The starting design is a 126-residue nanobody modelled against YxiS, a protein from Bacillales. It lies across the target's helices, with CDR2 running alongside a target loop.

Target sequence: MSRKDIEEQIIRDYERDEHMMILVFAQWCVNHDLDPHEVYLRAYPQQAANPALQQAITLTVSKDESDEILDDTLLGVLSLFGNEELAFVVTEEMQNRKKN

Starting nanobody: AVQLQASGGGFVQPGGSLRLSCAASGFLDIFNAIGWFRQAPGKEREFVSAITWFVGIRYYADSVKGRFTISRDNSKNTVYLQMNSLRAEDTATYYCARQDFTAIRRYDDPGAYDVWGQGTQVTVSS

Co-folded model of the target and the binder:
């Protein structure tokens, strides 16, 4: 296995893990009666179509079929992947929920 | 390497309950999923239920929704399938498997699972 083959495997492994991060985010949105597409666009307004997000939305379930996803759990997962733009937007949603 | 051990099968009357266990030896990645599949003689292996290991997103086949509940206990490295209101058509060998995260959208496809446990027999007799 060449060095380039090893590097490509590492990139594919990271992209695979990013899909789970996006699923956790999408399910968190569903659990709080938020549209994951609308929340995602606030973080990335230049990305009208994101295939990973669209795939994740098809994999979400009703909130009755998901364990509670704690706010800190979502923030931790987003921080692990360095997704600060999405972390900022979800923090705004968490704060808005507390003001109600 | 992960190895899976399914247990808890047995004989039960229609309307009865059983609880299956899938114990993992070795490390489960926080993004893994564990699925339950079943196979009756002469039939293809069919999806029953799956759960994402870390966050507990649960999936069910339509035929078992409302009767079966999947859960996990991270401290025991174990996934459970509580089967209530059992019917004769639930008779099968039940298998648990781990999905490599690369194919999460295929939670109901046995081809997306890379580690399989030995089966446990569930027999629902009238």
């Amino acid at each position: 296995m060449s060095r380039k083959d090893i590097e490509e495997q590492i990139i594919r492994d990271y992209e695979r893990d990013e899909h789970m991060m996006i699923l956790v985010f999408a399910q968190w949105c569903v659990n709080h009666d938020l549209d994951p597409h609308e929340v995602y666009l606030r973080a990335y307004p230049q990305q009208a179509a994101n295939p990973a997000l669209q795939q994740a939305i098809t994999l979400t379930v009703s909130k009755d079929e998901s364990d509670e996803i704690l706010d800190d759990t979502l923030l931790g997962v987003l921080s692990l992947f360095g997704n600060e733009e999405l972390a900022f937007v979800v923090t705004e949603e968490m704060q808005n929920r507390k003001k109600n | 390497a992960v190895q899976l051990q399914a247990s808890g099968g047995g004989f039960v009357q229609p309307g009865g309950s059983l609880r299956l266990s899938c114990a993992a030896s070795g490390f489960l990645d926080i993004f893994n999923a564990i699925g339950w599949f079943r196979q009756a003689p002469g039939k293809e292996r069919e999806f029953v239920s799956a759960i994402t290991w870390f966050v507990g997103i649960r999936y069910y086949a339509d035929s078992v929704k409302g009767r079966f509940t999947i859960s996990r206990d991270n401290s025991k490295n174990t996934v459970y399938l509580q089967m209530n209101s059992l019917r004769a058509e639930d008779t099968a060998t039940y298998y648990c498997a781990r999905q490599d995260f690369t194919a999460i959208r295929r939670y109901d496809d046995p081809g997306a699972y890379d580690v399989w446990g030995q089966g446990t027999q569930v027999t629902v007799s009238s």

Numbering is sequential along each chain, with no antibody scheme applied. Nanobody residues Phe31, Phe101 and Ile104 gather around target Met20, while the nanobody's Ile57 and Tyr59 meet target Val61. In CDR2, Gly56 and Arg58 form backbone hydrogen bonds with target Asp67 and Glu65, respectively.

All structures and outcomes here are computed predictions, untested by experiment. Each variant is compared with the reference, the best design so far. Residues belong to the nanobody unless marked as the target's.

Problem: In CDR3, Thr102 grazes target Arg16 and Ala103 has no stable contact. What does Thr102Ser/Ala103Gly do?

Solution: It is expected to enhance affinity and becomes the reference. Ser102 rests against target Arg16 and Phe54 gains target Val77, though Ile104 leaves target Leu59. Smaller residues may let the loop settle better, but neither substitution is tested alone.

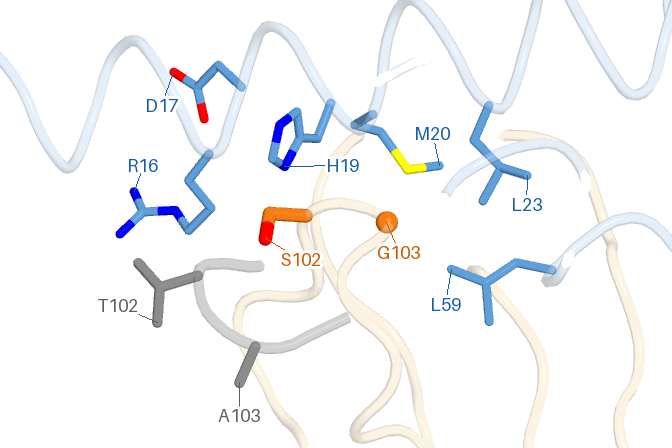
Thr102Ser/Ala103Gly near target Arg16 and His19, with the old binder overlaid on the new pose, old side chains in gray, new in orange and target residues in blue. These views use one predicted model apiece and draw its polar contacts as dashes; the discussion ignores those that don't recur across predictions.

Problem: Ile57 sits against target Leu23, Gln27 and Val61, and Asp100 brushes target Arg16. How does Ile57His/Asp100Tyr fare?

Solution: The pair is expected to reduce affinity sharply, and no reliable pose emerges. Polar histidine may suit the largely nonpolar site poorly, though Tyr100 could also contribute.

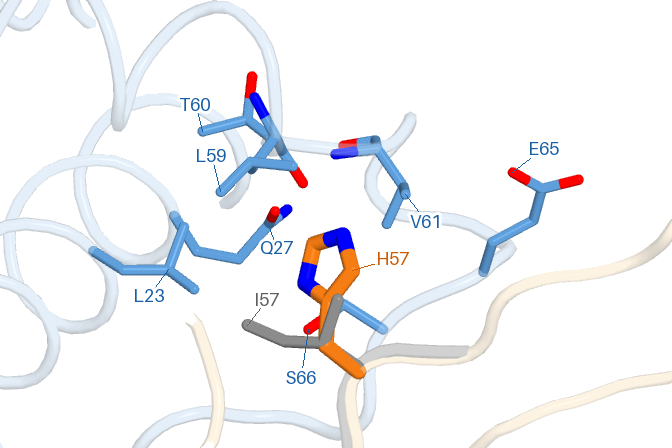
Ile57His overlaid on the earlier pose, near target Leu23, Gln27 and Val61.

Problem: Arg105 in CDR3 lies against target Leu59. What follows from Arg105Met?

Solution: This substitution is expected to enhance affinity and is carried forward. Met105 keeps the contact, Ile104 gains target Gln55, and Phe101 loses target Leu23. An uncharged side chain is probably a better neighbor for leucine.

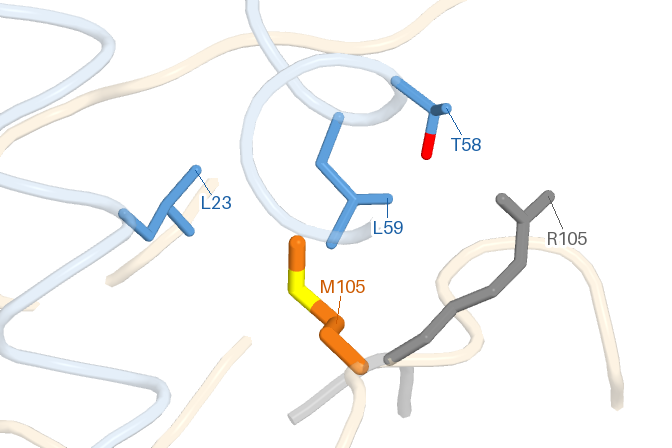
Arg105Met beside target Leu23, Thr58 and Leu59.

Problem: Phe31 in CDR1 contacts target Arg16, Met20 and Phe81. Asp100 forms a salt bridge with target Arg16, which Ser102 skims, and Met105 meets target Leu59. What about Phe31Tyr/Asp100Trp/Ser102Thr/Met105Leu?

Solution: Enhanced affinity is expected, and all four enter the reference. Tyr31 hydrogen-bonds to target Asp17, Trp100 lies against target Arg16, and Leu105 makes only light contact. The new hydrogen bond and an aromatic ring beside arginine may explain the gain, but their effects cannot be separated.

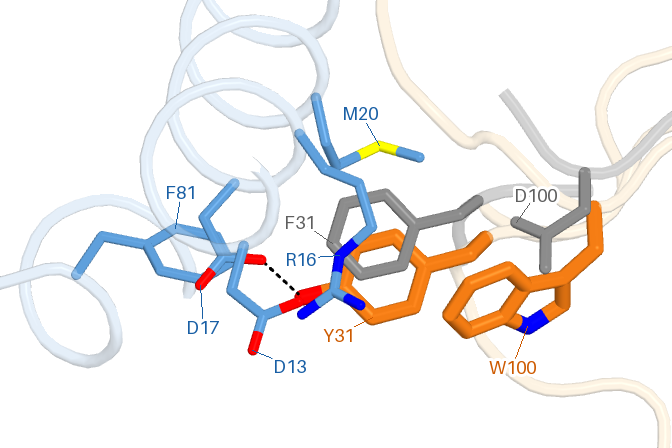
Phe31Tyr/Asp100Trp with target Arg16, Asp17 and Met20.

Problem: Tyr107 in CDR3 leans on target Leu59. How does Tyr107Val compare?

Solution: Predicted affinity is about the same, so the reference keeps tyrosine. Val107 scarcely reaches the leucine, suggesting that this contact contributes little.

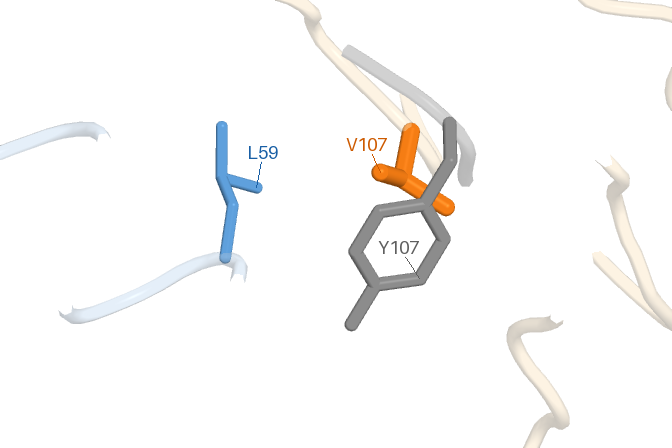
Tyr107Val beside target Leu59.

Problem: Tyr31 engages target Arg16, Asp17 and Met20, and Trp100 covers that arginine. Gln99 has no stable contact, and Gly103 grazes target Arg16 and His19. What does Tyr31Phe/Gln99Ala/Trp100Asp/Gly103Ala do?

Solution: It is expected to reduce affinity greatly. Phe31 retains only target Met20, Asp100 regains its salt bridge, and Ile104 loses its packing. The salt bridge apparently cannot offset the combined losses.

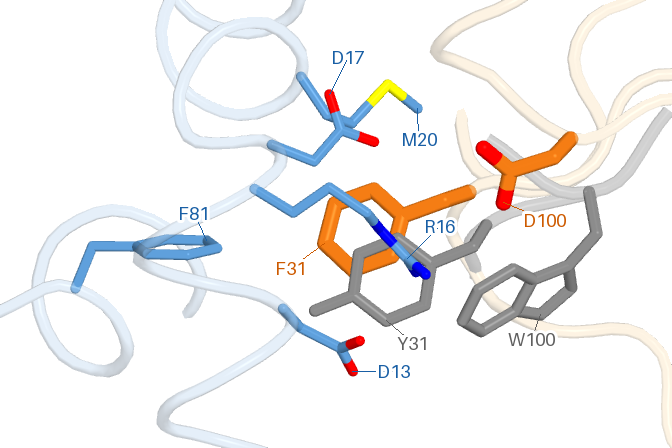
Tyr31Phe/Trp100Asp with target Arg16, Asp17 and Met20.

Problem: Arg58 pairs with the backbone of target Glu65 and forms a salt bridge with target Asp67. Tyr59 contacts target Leu59 and Val61, hydrogen-bonding to the leucine's backbone. What happens with Arg58Lys/Tyr59Ile?

Solution: A large reduction in affinity is expected, and the nanobody cannot be placed with confidence. Lysine preserves charge but has fewer hydrogen-bond donors, and isoleucine lacks tyrosine's hydroxyl. Either could matter.

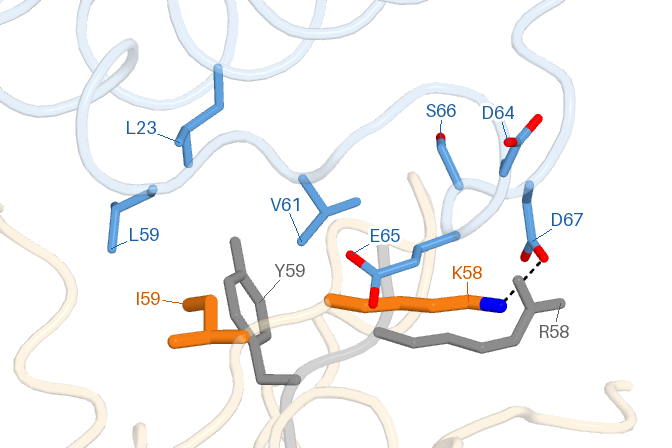
Arg58Lys/Tyr59Ile near target Leu59, Val61, Glu65 and Asp67.

Problem: Ile104 in CDR3 touches target Gln55 and Leu59. What is the effect of Ile104Thr?

Solution: Affinity is expected to stay roughly level, and the reference stands. Thr104 contacts target His19 and Gln55, polar neighbors that may compensate for losing the leucine.

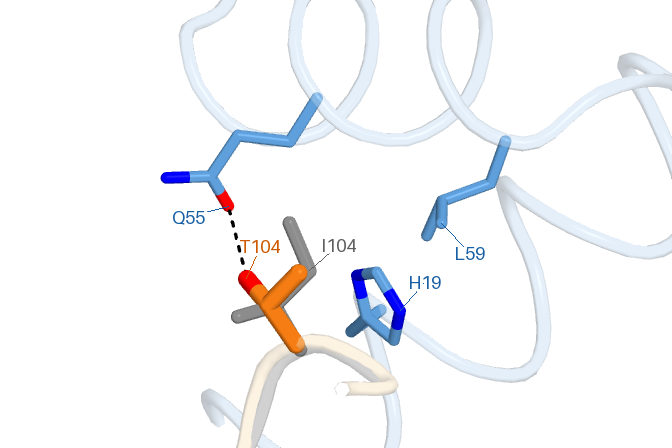
Ile104Thr among target His19, Gln55 and Leu59.

Problem: Gly56 pairs backbone to backbone with target Asp67, and Tyr107 rests on target Leu59. How does Gly56Arg/Tyr107Asp fare?

Solution: This variant is expected to reduce affinity markedly. Arg56 forms a salt bridge with target Asp67, but both CDR2 backbone bonds and Arg72's salt bridge to that aspartate disappear. Asp107 hardly reaches the leucine. The new charge pair seems a poor exchange for backbone pairing, though Asp107 may share the blame.

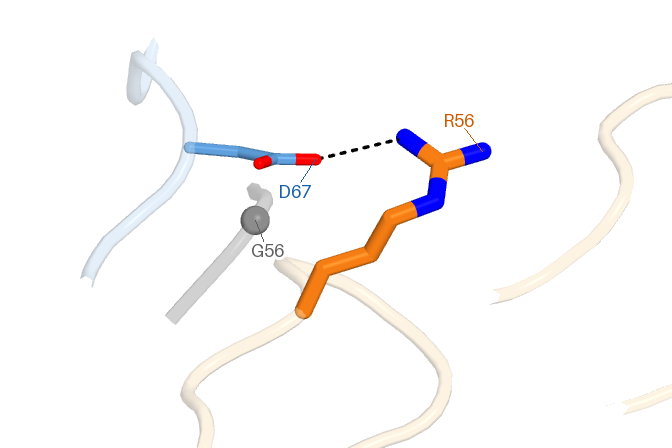
Gly56Arg beside target Asp67.

Problem: Gly103 lightly touches target Arg16 and His19. What does Gly103Glu bring?

Solution: It is expected to reduce affinity. Glu103 finds no steady partner, while Trp100 loses target Arg16 and Phe54 loses target Thr73, despite new contacts elsewhere. Glycine probably permits a loop shape that side chains disturb.

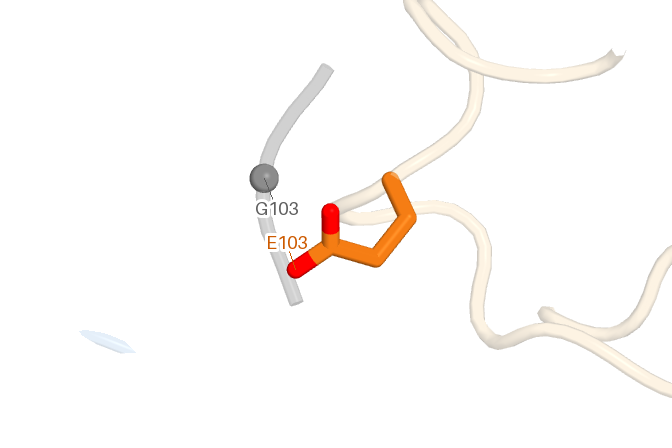
Gly103Glu with the old binder overlaid on the new pose and no target residue near enough to draw.

Problem: Gly56 bonds to target Asp67, Ile57 contacts target Leu23, Gln27 and Val61, and Thr102 and Gly103 skim target Arg16. What comes of Gly56Lys/Ile57Val/Thr102Val/Gly103Tyr?

Solution: Predicted affinity falls steeply, with no dependable pose to inspect. Replacing two glycines may constrain both loops, and the shorter valine may fill its site less well.

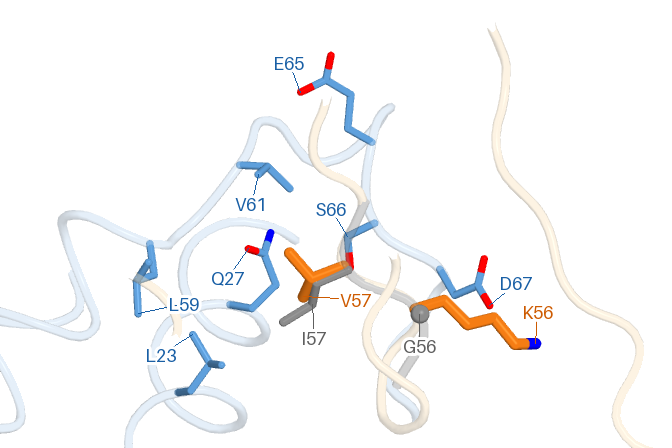
Gly56Lys/Ile57Val overlaid on the earlier pose, near target Leu23, Val61 and Asp67.

Problem: Val55 contacts target Val24 and Ile69, Gly56 bonds to target Asp67, and Ile104 and Tyr107 share target Leu59. How does Val55Ile/Gly56Ile/Ile104Leu/Tyr107Asn compare?

Solution: Together they are expected to reduce affinity substantially. Ile55 keeps its partners, Ile56 the backbone bond and Leu104 the leucine. However, Asn107 makes no stable contact, Arg72 loses its salt bridge, and Trp100 leaves target Arg16. Bulk at position 56 might displace Arg72, but the contacts do not settle the cause.

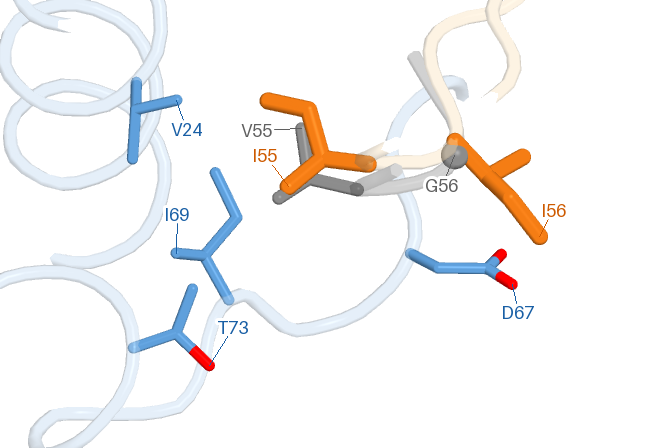
Val55Ile/Gly56Ile with target Val24, Asp67 and Ile69.

Problem: Ile57 nestles among target Leu23, Gln27 and Val61, while Thr102 brushes target Arg16. What about Ile57His/Thr102Met?

Solution: Greatly reduced affinity is expected, and the pose is uncertain. Both His57 variants fare alike with different accompanying substitutions, which implicates histidine without isolating it.

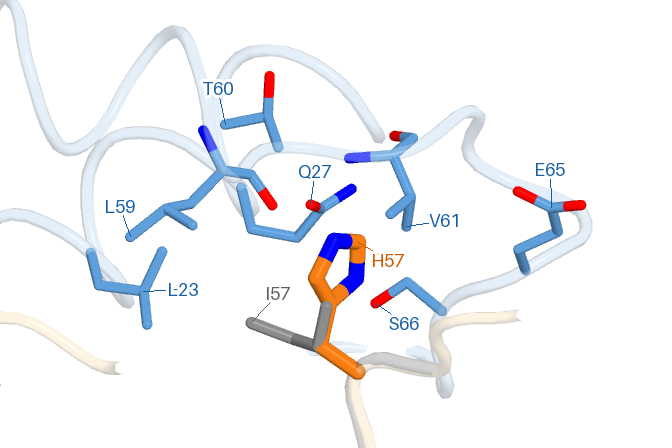
Ile57His superimposed on the earlier pose, beside target Leu23, Gln27 and Val61.

Problem: Ile30 grazes target Met20, on which Phe101 rests. Val55 meets target Val24 and Ile69, and Tyr59 engages target Leu59 and Val61. What does Ile30Val/Val55Ala/Tyr59Lys/Phe101Tyr do?

Solution: The set is expected to reduce affinity severely and yields no trustworthy pose. Trimming nonpolar side chains and placing a charge beside leucine and valine are plausible causes.

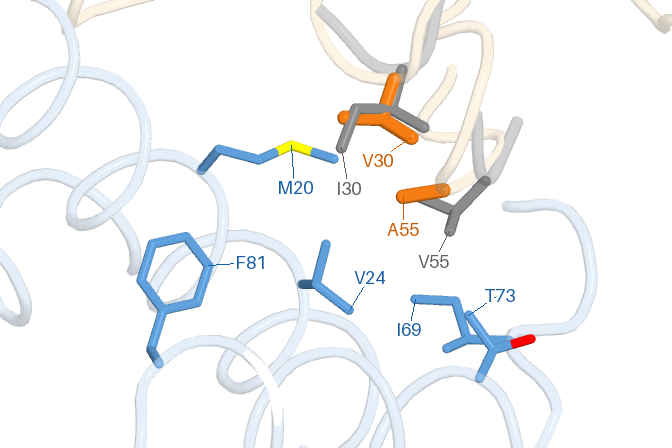
Ile30Val/Val55Ala near target Met20, Val24 and Ile69.

Problem: Thr102 and Gly103 both skim target Arg16, and the glycine also brushes target His19. What follows from Thr102Ser/Gly103Lys?

Solution: Reduced affinity is expected. Neither new residue holds a contact, and Ile104 leaves target Gln55 and Leu59. Since Ser102 appears in earlier references, losing glycine is the likelier cause.

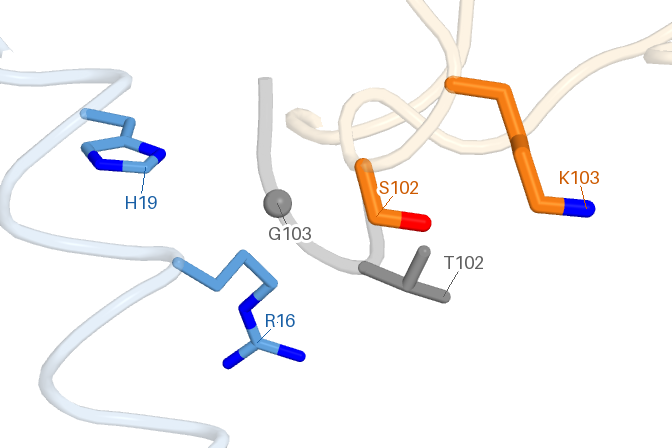
Thr102Ser/Gly103Lys near target Arg16 and His19.

Problem: Tyr31 hydrogen-bonds to target Asp17, Gly56 and Arg58 pair with the target loop, and Phe101 covers target Met20. How does Tyr31Trp/Gly56Pro/Arg58Lys/Phe101Tyr fare?

Solution: It is expected to reduce affinity strongly. Trp31 bonds to the backbone of target Arg16 and Lys58 keeps the salt bridge, but both CDR2 backbone bonds vanish and Tyr101 makes only glancing contact. Proline, rigid and lacking an amide hydrogen, may disrupt the pairing, though the other substitutions could contribute.

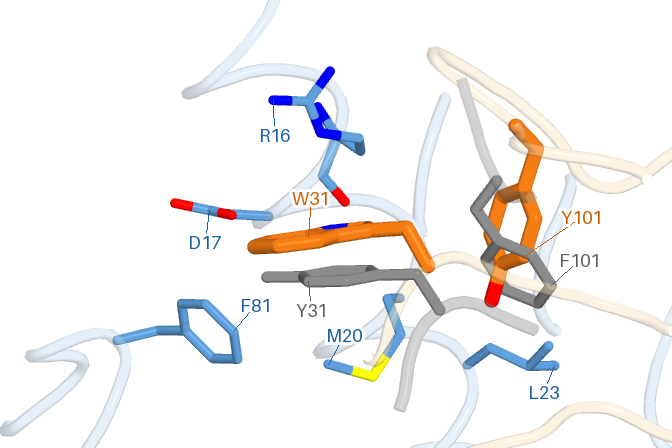
Tyr31Trp/Phe101Tyr with target Arg16, Asp17 and Met20.

The best design overall is the starting nanobody with Phe31Tyr/Asp100Trp/Ala103Gly/Arg105Leu. Its interface is confidently modelled, and the combination is expected to enhance affinity greatly over the start.

Final nanobody: AVQLQASGGGFVQPGGSLRLSCAASGFLDIYNAIGWFRQAPGKEREFVSAITWFVGIRYYADSVKGRFTISRDNSKNTVYLQMNSLRAEDTATYYCARQWFTGILRYDDPGAYDVWGQGTQVTVSS

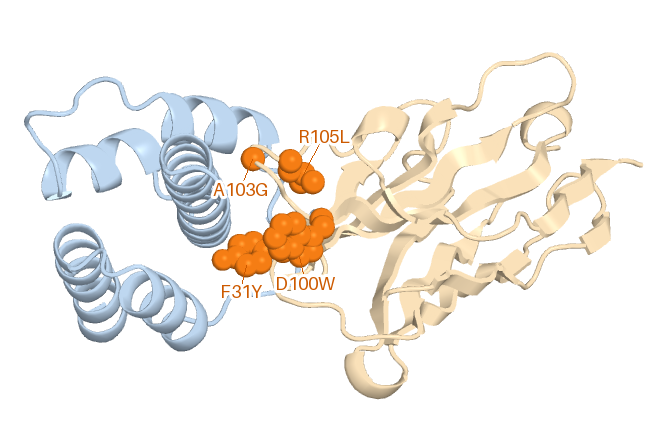
The whole final complex, with the target pale blue, the nanobody pale orange and side chains that differ from the start as orange spheres.

The predictions favor a CDR2 that pairs with the backbone of target Glu65 and Asp67 through Gly56 and Arg58, with Arg58 and Arg72 balancing the aspartate's charge. Beside it, nonpolar Phe54, Val55 and Ile57 cover the surface around target Leu23 and Val24, and Tyr59 supplies both a ring and a hydrogen bond. Around target Arg16, Asp17 and Met20, the favored set is aromatic: Tyr31, Trp100 and Phe101. These preferences rest on modelled contacts and combined substitutions.

Single substitutions favor glycine over glutamate at nanobody position 103 and a nonpolar side chain over arginine at 105, while 104 tolerates threonine and 107 valine. The predictions argue against replacing Gly56 or Gly103, putting histidine at 57, giving up Tyr59, or adding a charge merely because the target has an opposite one nearby.